# Reading a minibinder interface, one edit at a time

The target is the alpha domain of acetyl coenzyme A synthetase (ADP forming) from Peptoniphilus.

Target sequence: MDALEMLKEKNWAVIGASIDKSKFSYKIPKILKEKGYKVYLINPKYDEIEGQKVYNNLEEVPGKIDAIDMIVNPKFAKGYLEEAKQLGIKNIFFQPGSFDKSLEKILEDNNFNVVNDCVYRRLNE

Starting minibinder: MTMLEKLKAVFKQINLDSSAVKTVEDASVYLQYFHDLDGDLSPDDRKAVEEAIAAAKQWLKENQ

All structures and effects described here come from a structural model, so they are plausible predictions that no measurement has verified.

## The loop after helix 2, and helix 3

Q: The binder's Asp38 sits in the loop after helix 2 and has no lasting contact with the target. What does p.Asp38Asn do?

A: This variant is expected to be a much stronger binder than the starting design. Asn38 hydrogen-bonds to the target's Asn73, while binder Tyr33 loses touch with target Ile28. Asparagine is about the size of aspartate, so shedding the negative charge may matter as much as the new bond. The variant becomes the template, the best design so far, on which further edits are made.

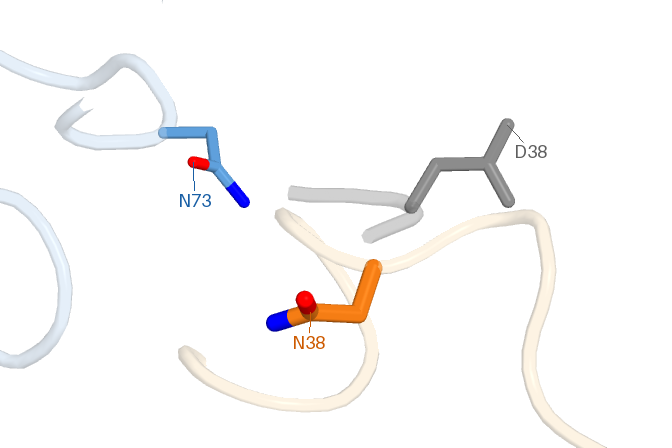
The p.Asp38Asn edit beside target Asn73, with the old side chain in gray, the new one in orange and the target in blue. Throughout, dashed lines are the polar contacts of just the one model drawn; only those that persist from model to model count as bonds in the text.

Q: Lys57, on the binder's helix 3, makes no persistent contact with the target. How does p.Lys57Arg fare?

A: Predicted binding is essentially unchanged, and the template keeps lysine. Arginine does not engage the target either, so this probably just exchanges one positive charge for another away from the interface.

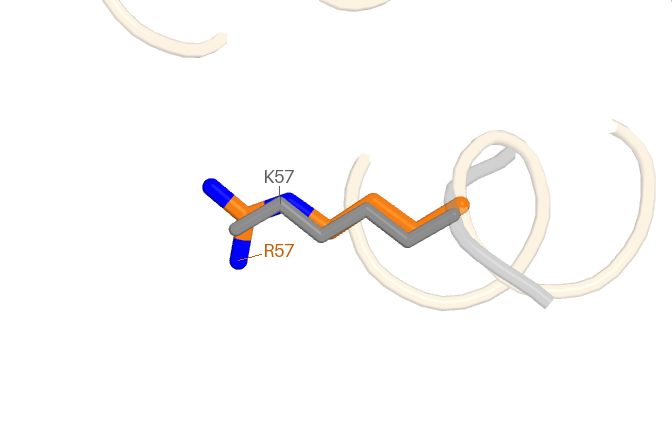
The p.Lys57Arg edit, with no target residue near enough to draw.

## Helix 2 against the target's Arg121, Pro96 and Phe24

Q: Glu25, early in the binder's helix 2, only grazes the target's Arg121 in the template. What happens when p.Glu25Arg reverses its charge?

A: The result is expected to be a weaker binder, so Glu25 stays. Arg25 makes similarly faint contact with target Arg121. Charges act at a distance, and repulsion between the two arginines is a plausible cause.

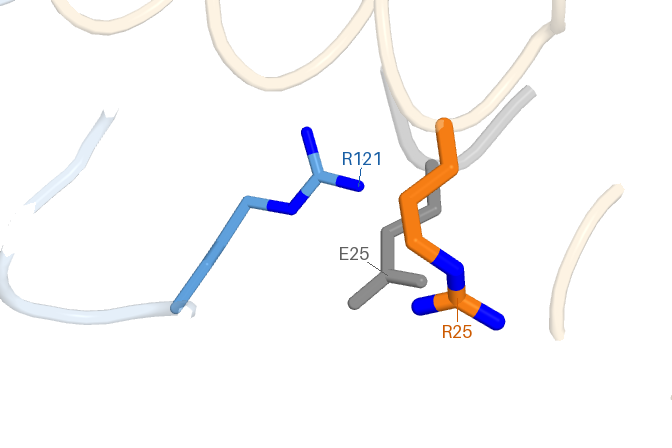
The p.Glu25Arg edit next to target Arg121.

Q: The binder's Tyr30 rests against the target's Pro96. What comes of removing its hydroxyl with p.Tyr30Phe?

A: The variant is expected to bind about as well as the template and is not carried forward. Phe30 touches target Pro96, Asp117 and Cys118. Binder Leu16 also reaches Pro96, and binder Ala20 meets target Asp117 and Arg122, but binder Asp36 lets go of target Lys23 and Phe24. The gains and losses may cancel.

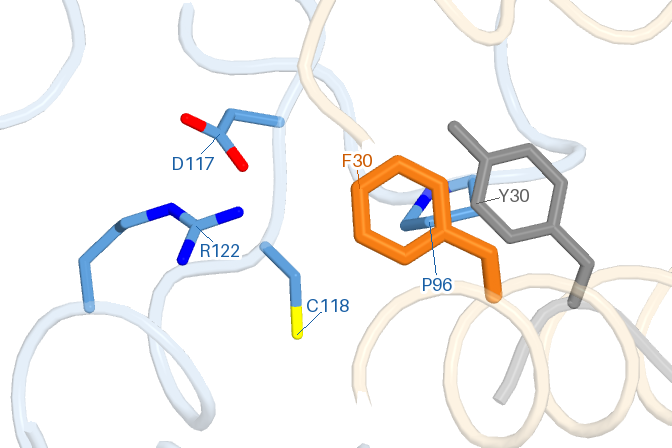
The p.Tyr30Phe edit with target Pro96, Asp117, Cys118 and Arg122.

Q: Binder Tyr33 nestles among the target's Phe24, Gln95, Pro96 and Cys118, and hydrogen-bonds to Gln95. What is the effect of p.Tyr33Lys?

A: A much weaker binder is expected, and the edit is dropped. The variant cannot be placed reliably on the target, so its contacts are unknown. A likely problem is that lysine brings a charge, which prefers water, into a largely nonpolar site.

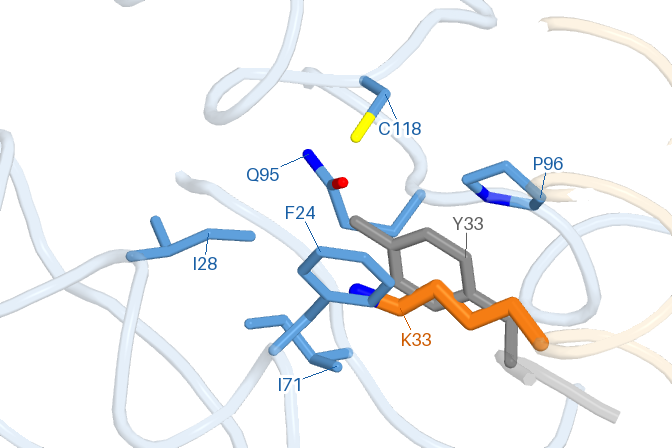
The p.Tyr33Lys edit among target Phe24, Ile28, Ile71, Gln95, Pro96 and Cys118.

## Around the target's Asn73 and Gly97

Q: The binder's Asn38 hydrogen-bonds to target Asn73. What if p.Asn38Phe puts an aromatic ring there?

A: Expected binding stays about level, and Asn38 remains. Phe38 lies against target Asn73 and Pro74, while binder Asp36 loses its hydrogen bond to the backbone of target Phe24. Packing seems able to stand in for the bond to Asn73, which fits the idea that aspartate's charge is the drawback at position 38.

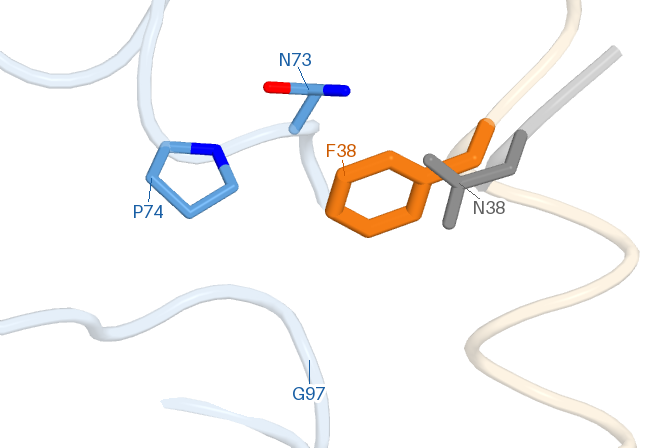
The p.Asn38Phe edit near target Asn73, Pro74 and Gly97.

Q: Leu37, at the end of the binder's helix 2, contacts the target's Ile71, Val72 and Gly97. How does p.Leu37Tyr compare?

A: It is expected to be a much weaker binder, so the template is unchanged. Tyr37 touches the same three residues, but binder Asn38 loses its hydrogen bond to target Asn73. The larger ring may crowd this spot and displace the adjoining binder loop.

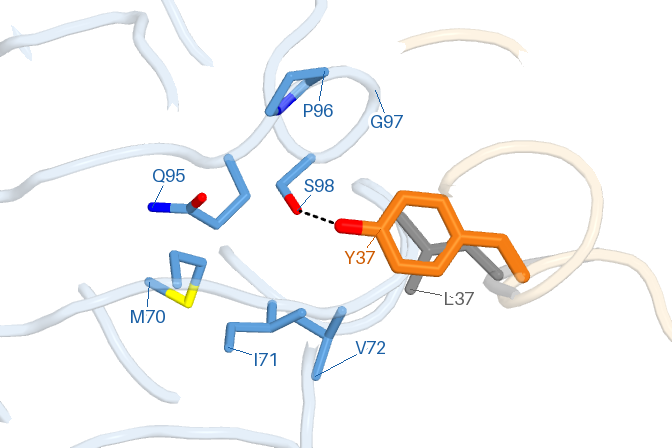
The p.Leu37Tyr edit with nearby target residues, including Ile71, Val72 and Gly97.

## The edges at the target's Lys23 and Arg121

Q: Asp36, on the binder's helix 2, leans on target Lys23 and hydrogen-bonds to the backbone of target Phe24. What follows from p.Asp36Thr?

A: The prediction is a much weaker binder, and the edit is set aside. Thr36 still touches Lys23 but lacks the backbone bond. Binder Asp26 gains a salt bridge to target Arg122, and binder Tyr30 packs against and hydrogen-bonds to target Asp117. This template may rely on aspartate's charge and bond together, since other variants lose the bond at no evident cost.

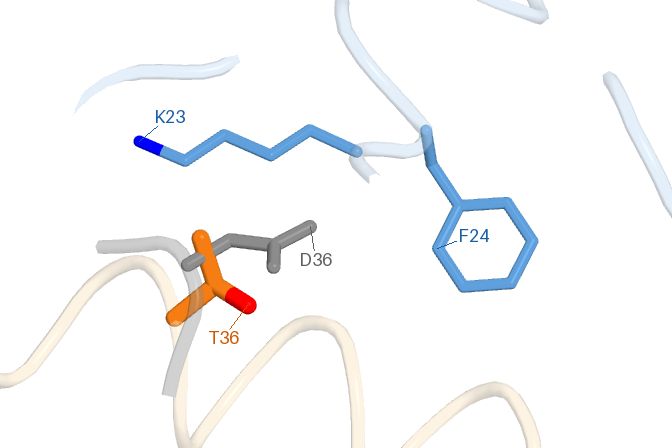
The p.Asp36Thr edit beside target Lys23 and Phe24.

Q: Binder Glu25 makes only glancing contact with target Arg121. What does the nonpolar replacement p.Glu25Ile do?

A: This variant is expected to be a much weaker binder and is not kept. No trustworthy bound arrangement emerges. The acid may contribute more through electrostatic attraction than its slight contact suggests, and isoleucine's branching near the backbone may suit this part of the helix poorly.

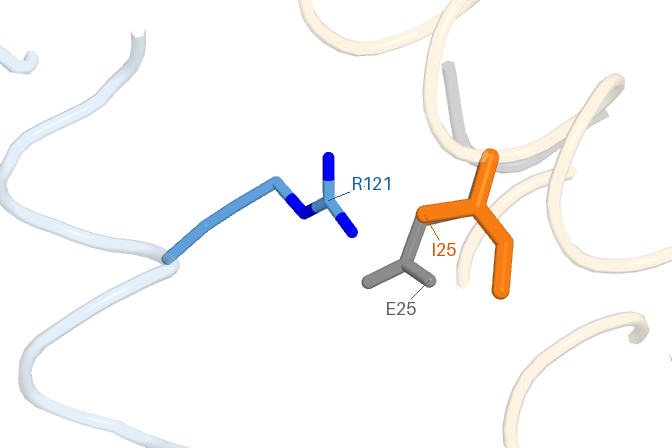
The p.Glu25Ile edit with target Arg121.

Q: Binder Asp36 still holds its contacts with target Lys23 and the Phe24 backbone. How does the smaller side chain of p.Asp36Ser fare?

A: A weaker binder is expected, so aspartate stays. Ser36 has no stable target contact, and binder Gln32 parts from target Phe24. On the binder, Leu16, Asp26 and Tyr30 gain contacts with the target's Pro96, Arg122 and Asp117, respectively. Serine apparently cannot replace aspartate in this template, though the contacts do not explain why it costs less than threonine.

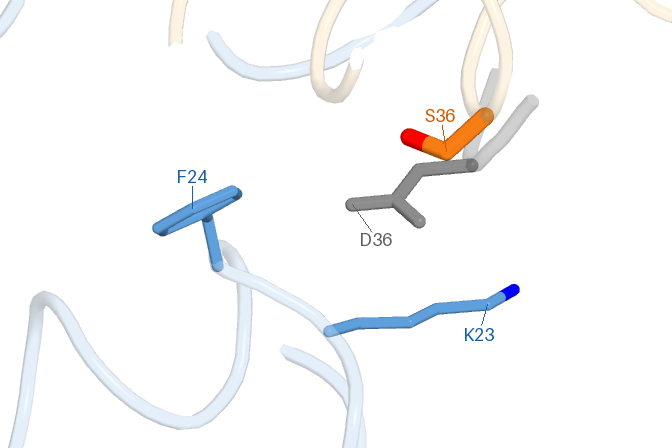
The p.Asp36Ser edit next to target Lys23 and Phe24.

Q: Gln32, on the binder's helix 2, lies against target Phe24. What happens with p.Gln32Phe?

A: The variant is expected to be a much weaker binder and is discarded. Phe32 still meets Phe24, while binder Asp36 trades its bond to that residue's backbone for a salt bridge with target Lys23. A rigid ring may shift this edge of the interface, but the contacts alone do not account for so large a drop.

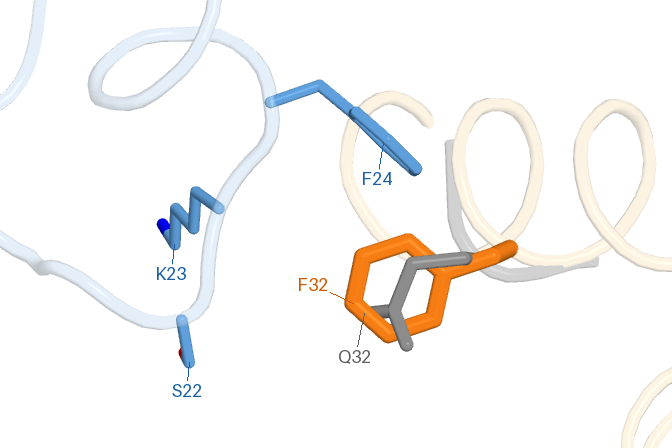
The p.Gln32Phe edit with target Ser22, Lys23 and Phe24.

## Along the target's Pro96 to Asp100 stretch

Q: Binder Leu37 sits against target Ile71, Val72 and Gly97. What does p.Leu37Thr, smaller and more polar, bring?

A: This one is expected to be a stronger binder, and it becomes the template. Thr37 keeps the Ile71 and Val72 contacts, hydrogen-bonds to the Gly97 backbone, and uses its own backbone to bond with target Asn73. Binder Asp17 and Ser19 also reach target Phe99, with Asp17 touching target Asp100 too. A compact side chain with a hydroxyl probably suits the exposed backbone of this target loop.

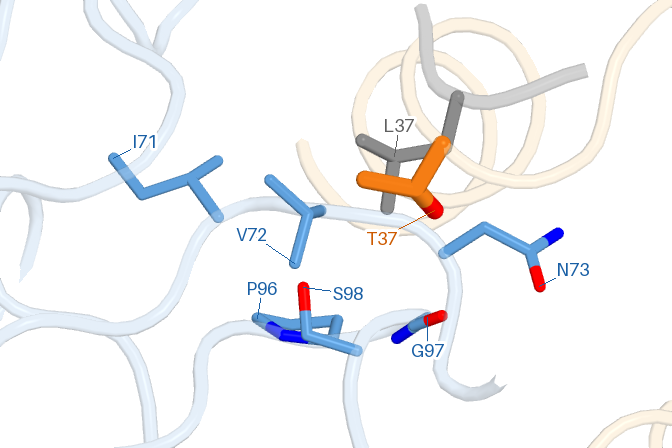
The p.Leu37Thr edit among target Ile71, Val72, Asn73, Pro96, Gly97 and Ser98.

Q: Asp17, in the binder loop before helix 2, now touches target Phe99 and Asp100. How does p.Asp17Met turn out?

A: A much weaker binder is predicted, and Asp17 is retained. The modelled complex is too uncertain to read contacts from. Aspartate often stabilizes turns, so the loss may reflect a change in the binder's own loop.

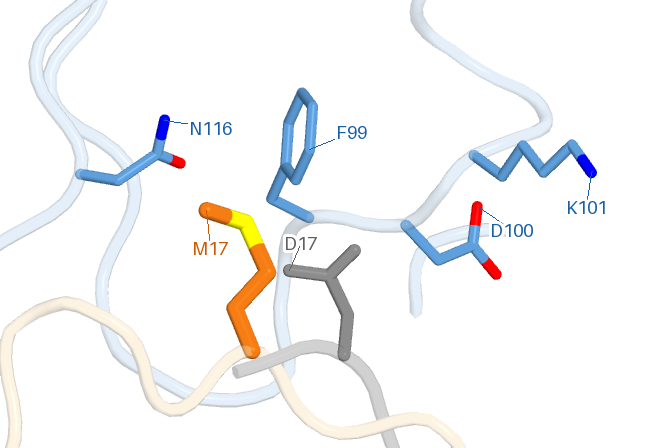
The p.Asp17Met edit with target Phe99, Asp100, Lys101 and Asn116.

Q: Binder Tyr30 still rests on target Pro96. What does p.Tyr30Phe do with Thr37 in the template?

A: This time it is expected to give a much weaker binder, so tyrosine stays. Phe30 again touches target Pro96, Asp117 and Cys118. Binder Leu16 reaches Pro96 and binder Glu25 forms a salt bridge with target Arg121, but binder Asp17 and Ser19 leave the target's Phe99 and Asp100 patch. The earlier template has no such loop contacts to lose, which may be part of why the same edit is neutral there.

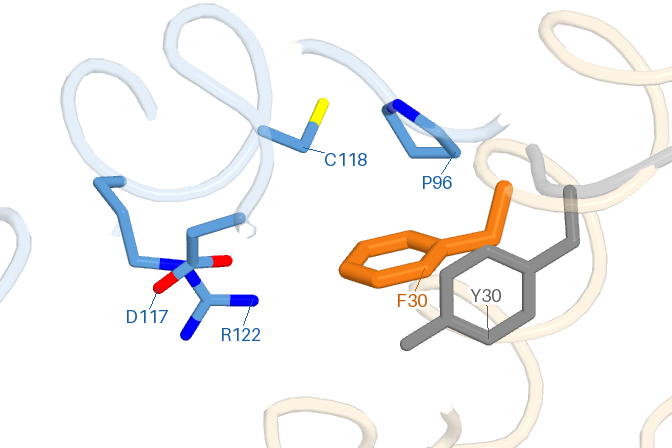
The p.Tyr30Phe edit beside target Pro96, Asp117, Cys118 and Arg122.

Q: Binder Asn38 now hydrogen-bonds to both target Asn73 and the backbone of target Gly97. What is the result of p.Asn38His?

A: The variant is expected to be a much weaker binder and goes no further. His38 bonds to and packs against Asn73 but misses Gly97, and binder Asp17 and Ser19 lose their target contacts. The binder's Tyr33, Asp36 and Asp40 gain contacts with target Ile71, Phe24 and Lys75, respectively. Bulk alone is an unlikely cause, since phenylalanine is tolerated in the earlier template. With Thr37 in the binder, the bond to Gly97 may be what counts.

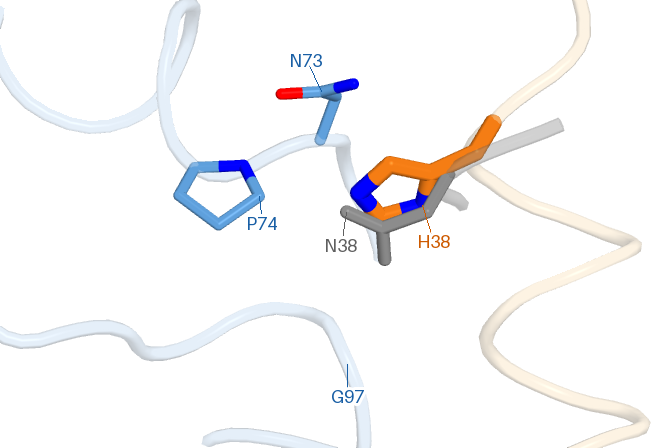
The p.Asn38His edit near target Asn73, Pro74 and Gly97.

## Across the face of helix 2

Q: In this template, binder Glu25 hydrogen-bonds through its backbone to target Arg121. What does p.Glu25Tyr change?

A: A much weaker binder is expected, leaving the template as it is. The variant has no dependable placement on the target. Arginine, isoleucine and tyrosine all fall short here, which suggests that the negative charge is the useful feature.

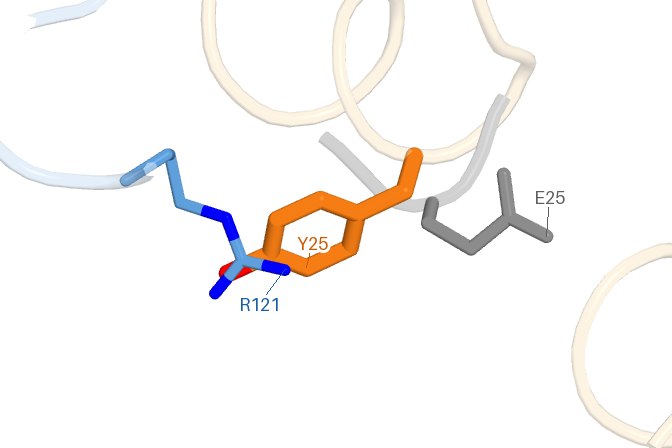
The p.Glu25Tyr variant laid onto the template's pose, with target Arg121.

Q: Binder Tyr33 contacts target Phe24, Ile28, Gln95, Pro96 and Cys118, with a hydrogen bond to Gln95. How does p.Tyr33Ile compare?

A: It is expected to be a stronger binder and takes over as the template. Ile33 packs against target Phe24, Ile71 and Pro96. Binder Leu16 gains contact with Pro96, binder Glu25 a salt bridge to target Arg121, and binder Tyr30 a hydrogen bond to target Asp117. The binder's Asp17 and Ser19 disengage, so their contacts appear dispensable here. A smaller hydrophobic side chain may let the whole helix settle more comfortably.

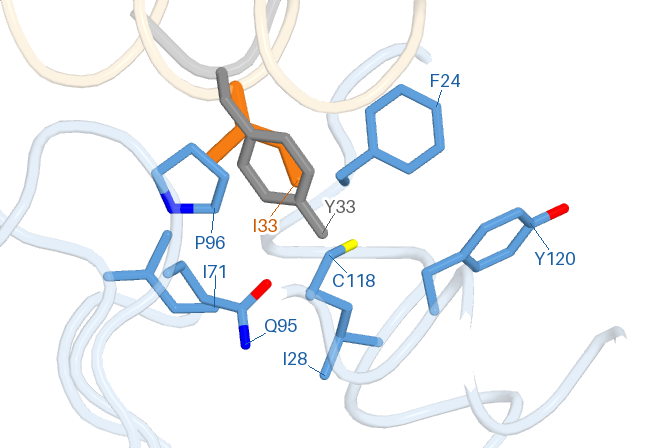
The p.Tyr33Ile edit among target Phe24, Ile28, Ile71, Gln95, Pro96, Cys118 and Tyr120.

Q: Binder Ile33 sits between target Phe24, Ile71 and Pro96. What happens with p.Ile33Asn, similar in size but polar?

A: The expectation is a much weaker binder, so isoleucine remains. Asn33 keeps Phe24 and Pro96 but loses Ile71, while binder Asp36 and Asn38 regain hydrogen bonds to the target's Phe24 backbone and Asn73. Burying an amide without a bonding partner is probably costly, and both this variant and the lysine one point to a site that prefers nonpolar surface.

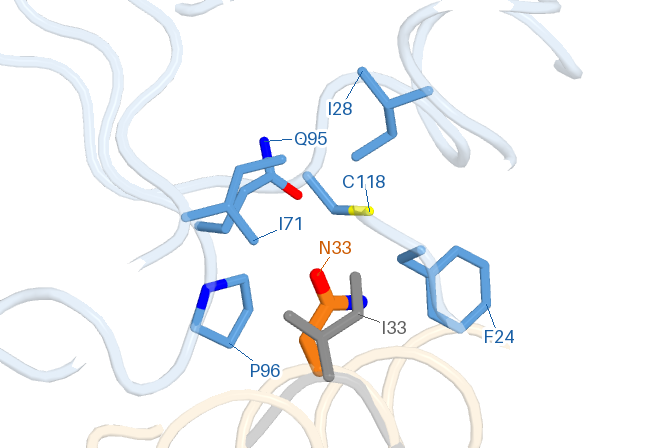
The p.Ile33Asn edit with target Phe24, Ile28, Ile71, Gln95, Pro96 and Cys118.

Q: Binder Asp36 now simply rests against target Lys23. What does p.Asp36Val do?

A: Binding is expected to be about the same, and the template keeps Asp36. Val36 also touches Lys23, and binder Thr37 gains packing against target Gly97. Aspartate no longer bonds to the target's Phe24 backbone here, so there may be less to lose than in the threonine and serine variants.

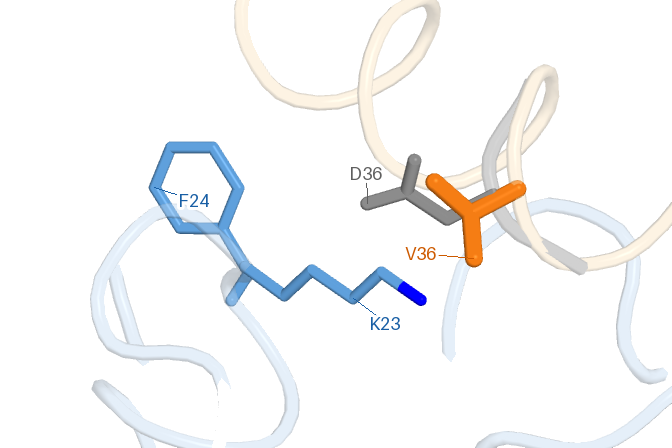
The p.Asp36Val edit beside target Lys23 and Phe24.

## The whole interface

The best design overall carries p.Tyr33Ile, p.Leu37Thr and p.Asp38Asn. It is expected to be a much stronger binder than the start, and its interface is modelled with confidence.

Final minibinder: MTMLEKLKAVFKQINLDSSAVKTVEDASVYLQIFHDTNGDLSPDDRKAVEEAIAAAKQWLKENQ

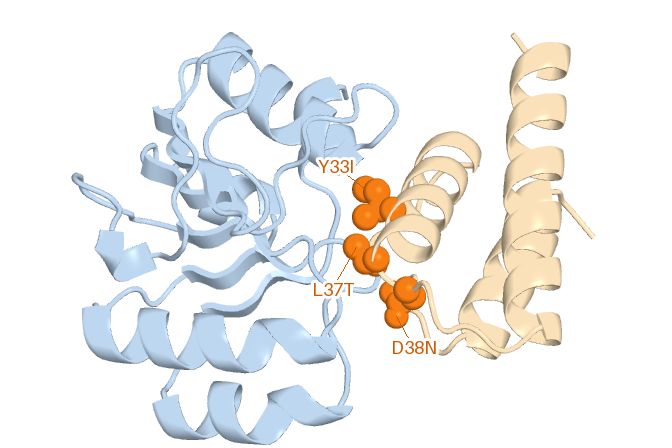
The final complex, with the target in pale blue, the binder in pale orange and the side chains that differ from the start as orange spheres.

The predictions favor a binder helix with a nonpolar center. Position 33 does best with a compact hydrophobic side chain, isoleucine, against the target's Phe24, Ile71 and Pro96. Around it, binder Val29 and Gln32 cover target Phe24, and binder Phe34 meets target Gly97. Binder Tyr30 lies on target Pro96 and hydrogen-bonds to target Asp117.

At the end of that helix, they favor small, neutral, polar residues. In the final model, binder Thr37 and Asn38 hydrogen-bond to the target backbone at Pro96 and Gly97, respectively. On the flanks they favor acids: binder Glu25 pairs with target Arg121, and the untested binder residues Asp26 and Asp40 add salt bridges, the first to target Arg121 and Arg122 and the second to target Lys75.

In the binder, the predictions argue against lysine or asparagine at 33, aromatic rings at 32 or 37, methionine at 17, and giving up the acid at 25. Positions 30, 36 and 38 each accept a replacement in one template yet suffer from one in another, so tyrosine, aspartate and asparagine are the safer choices there.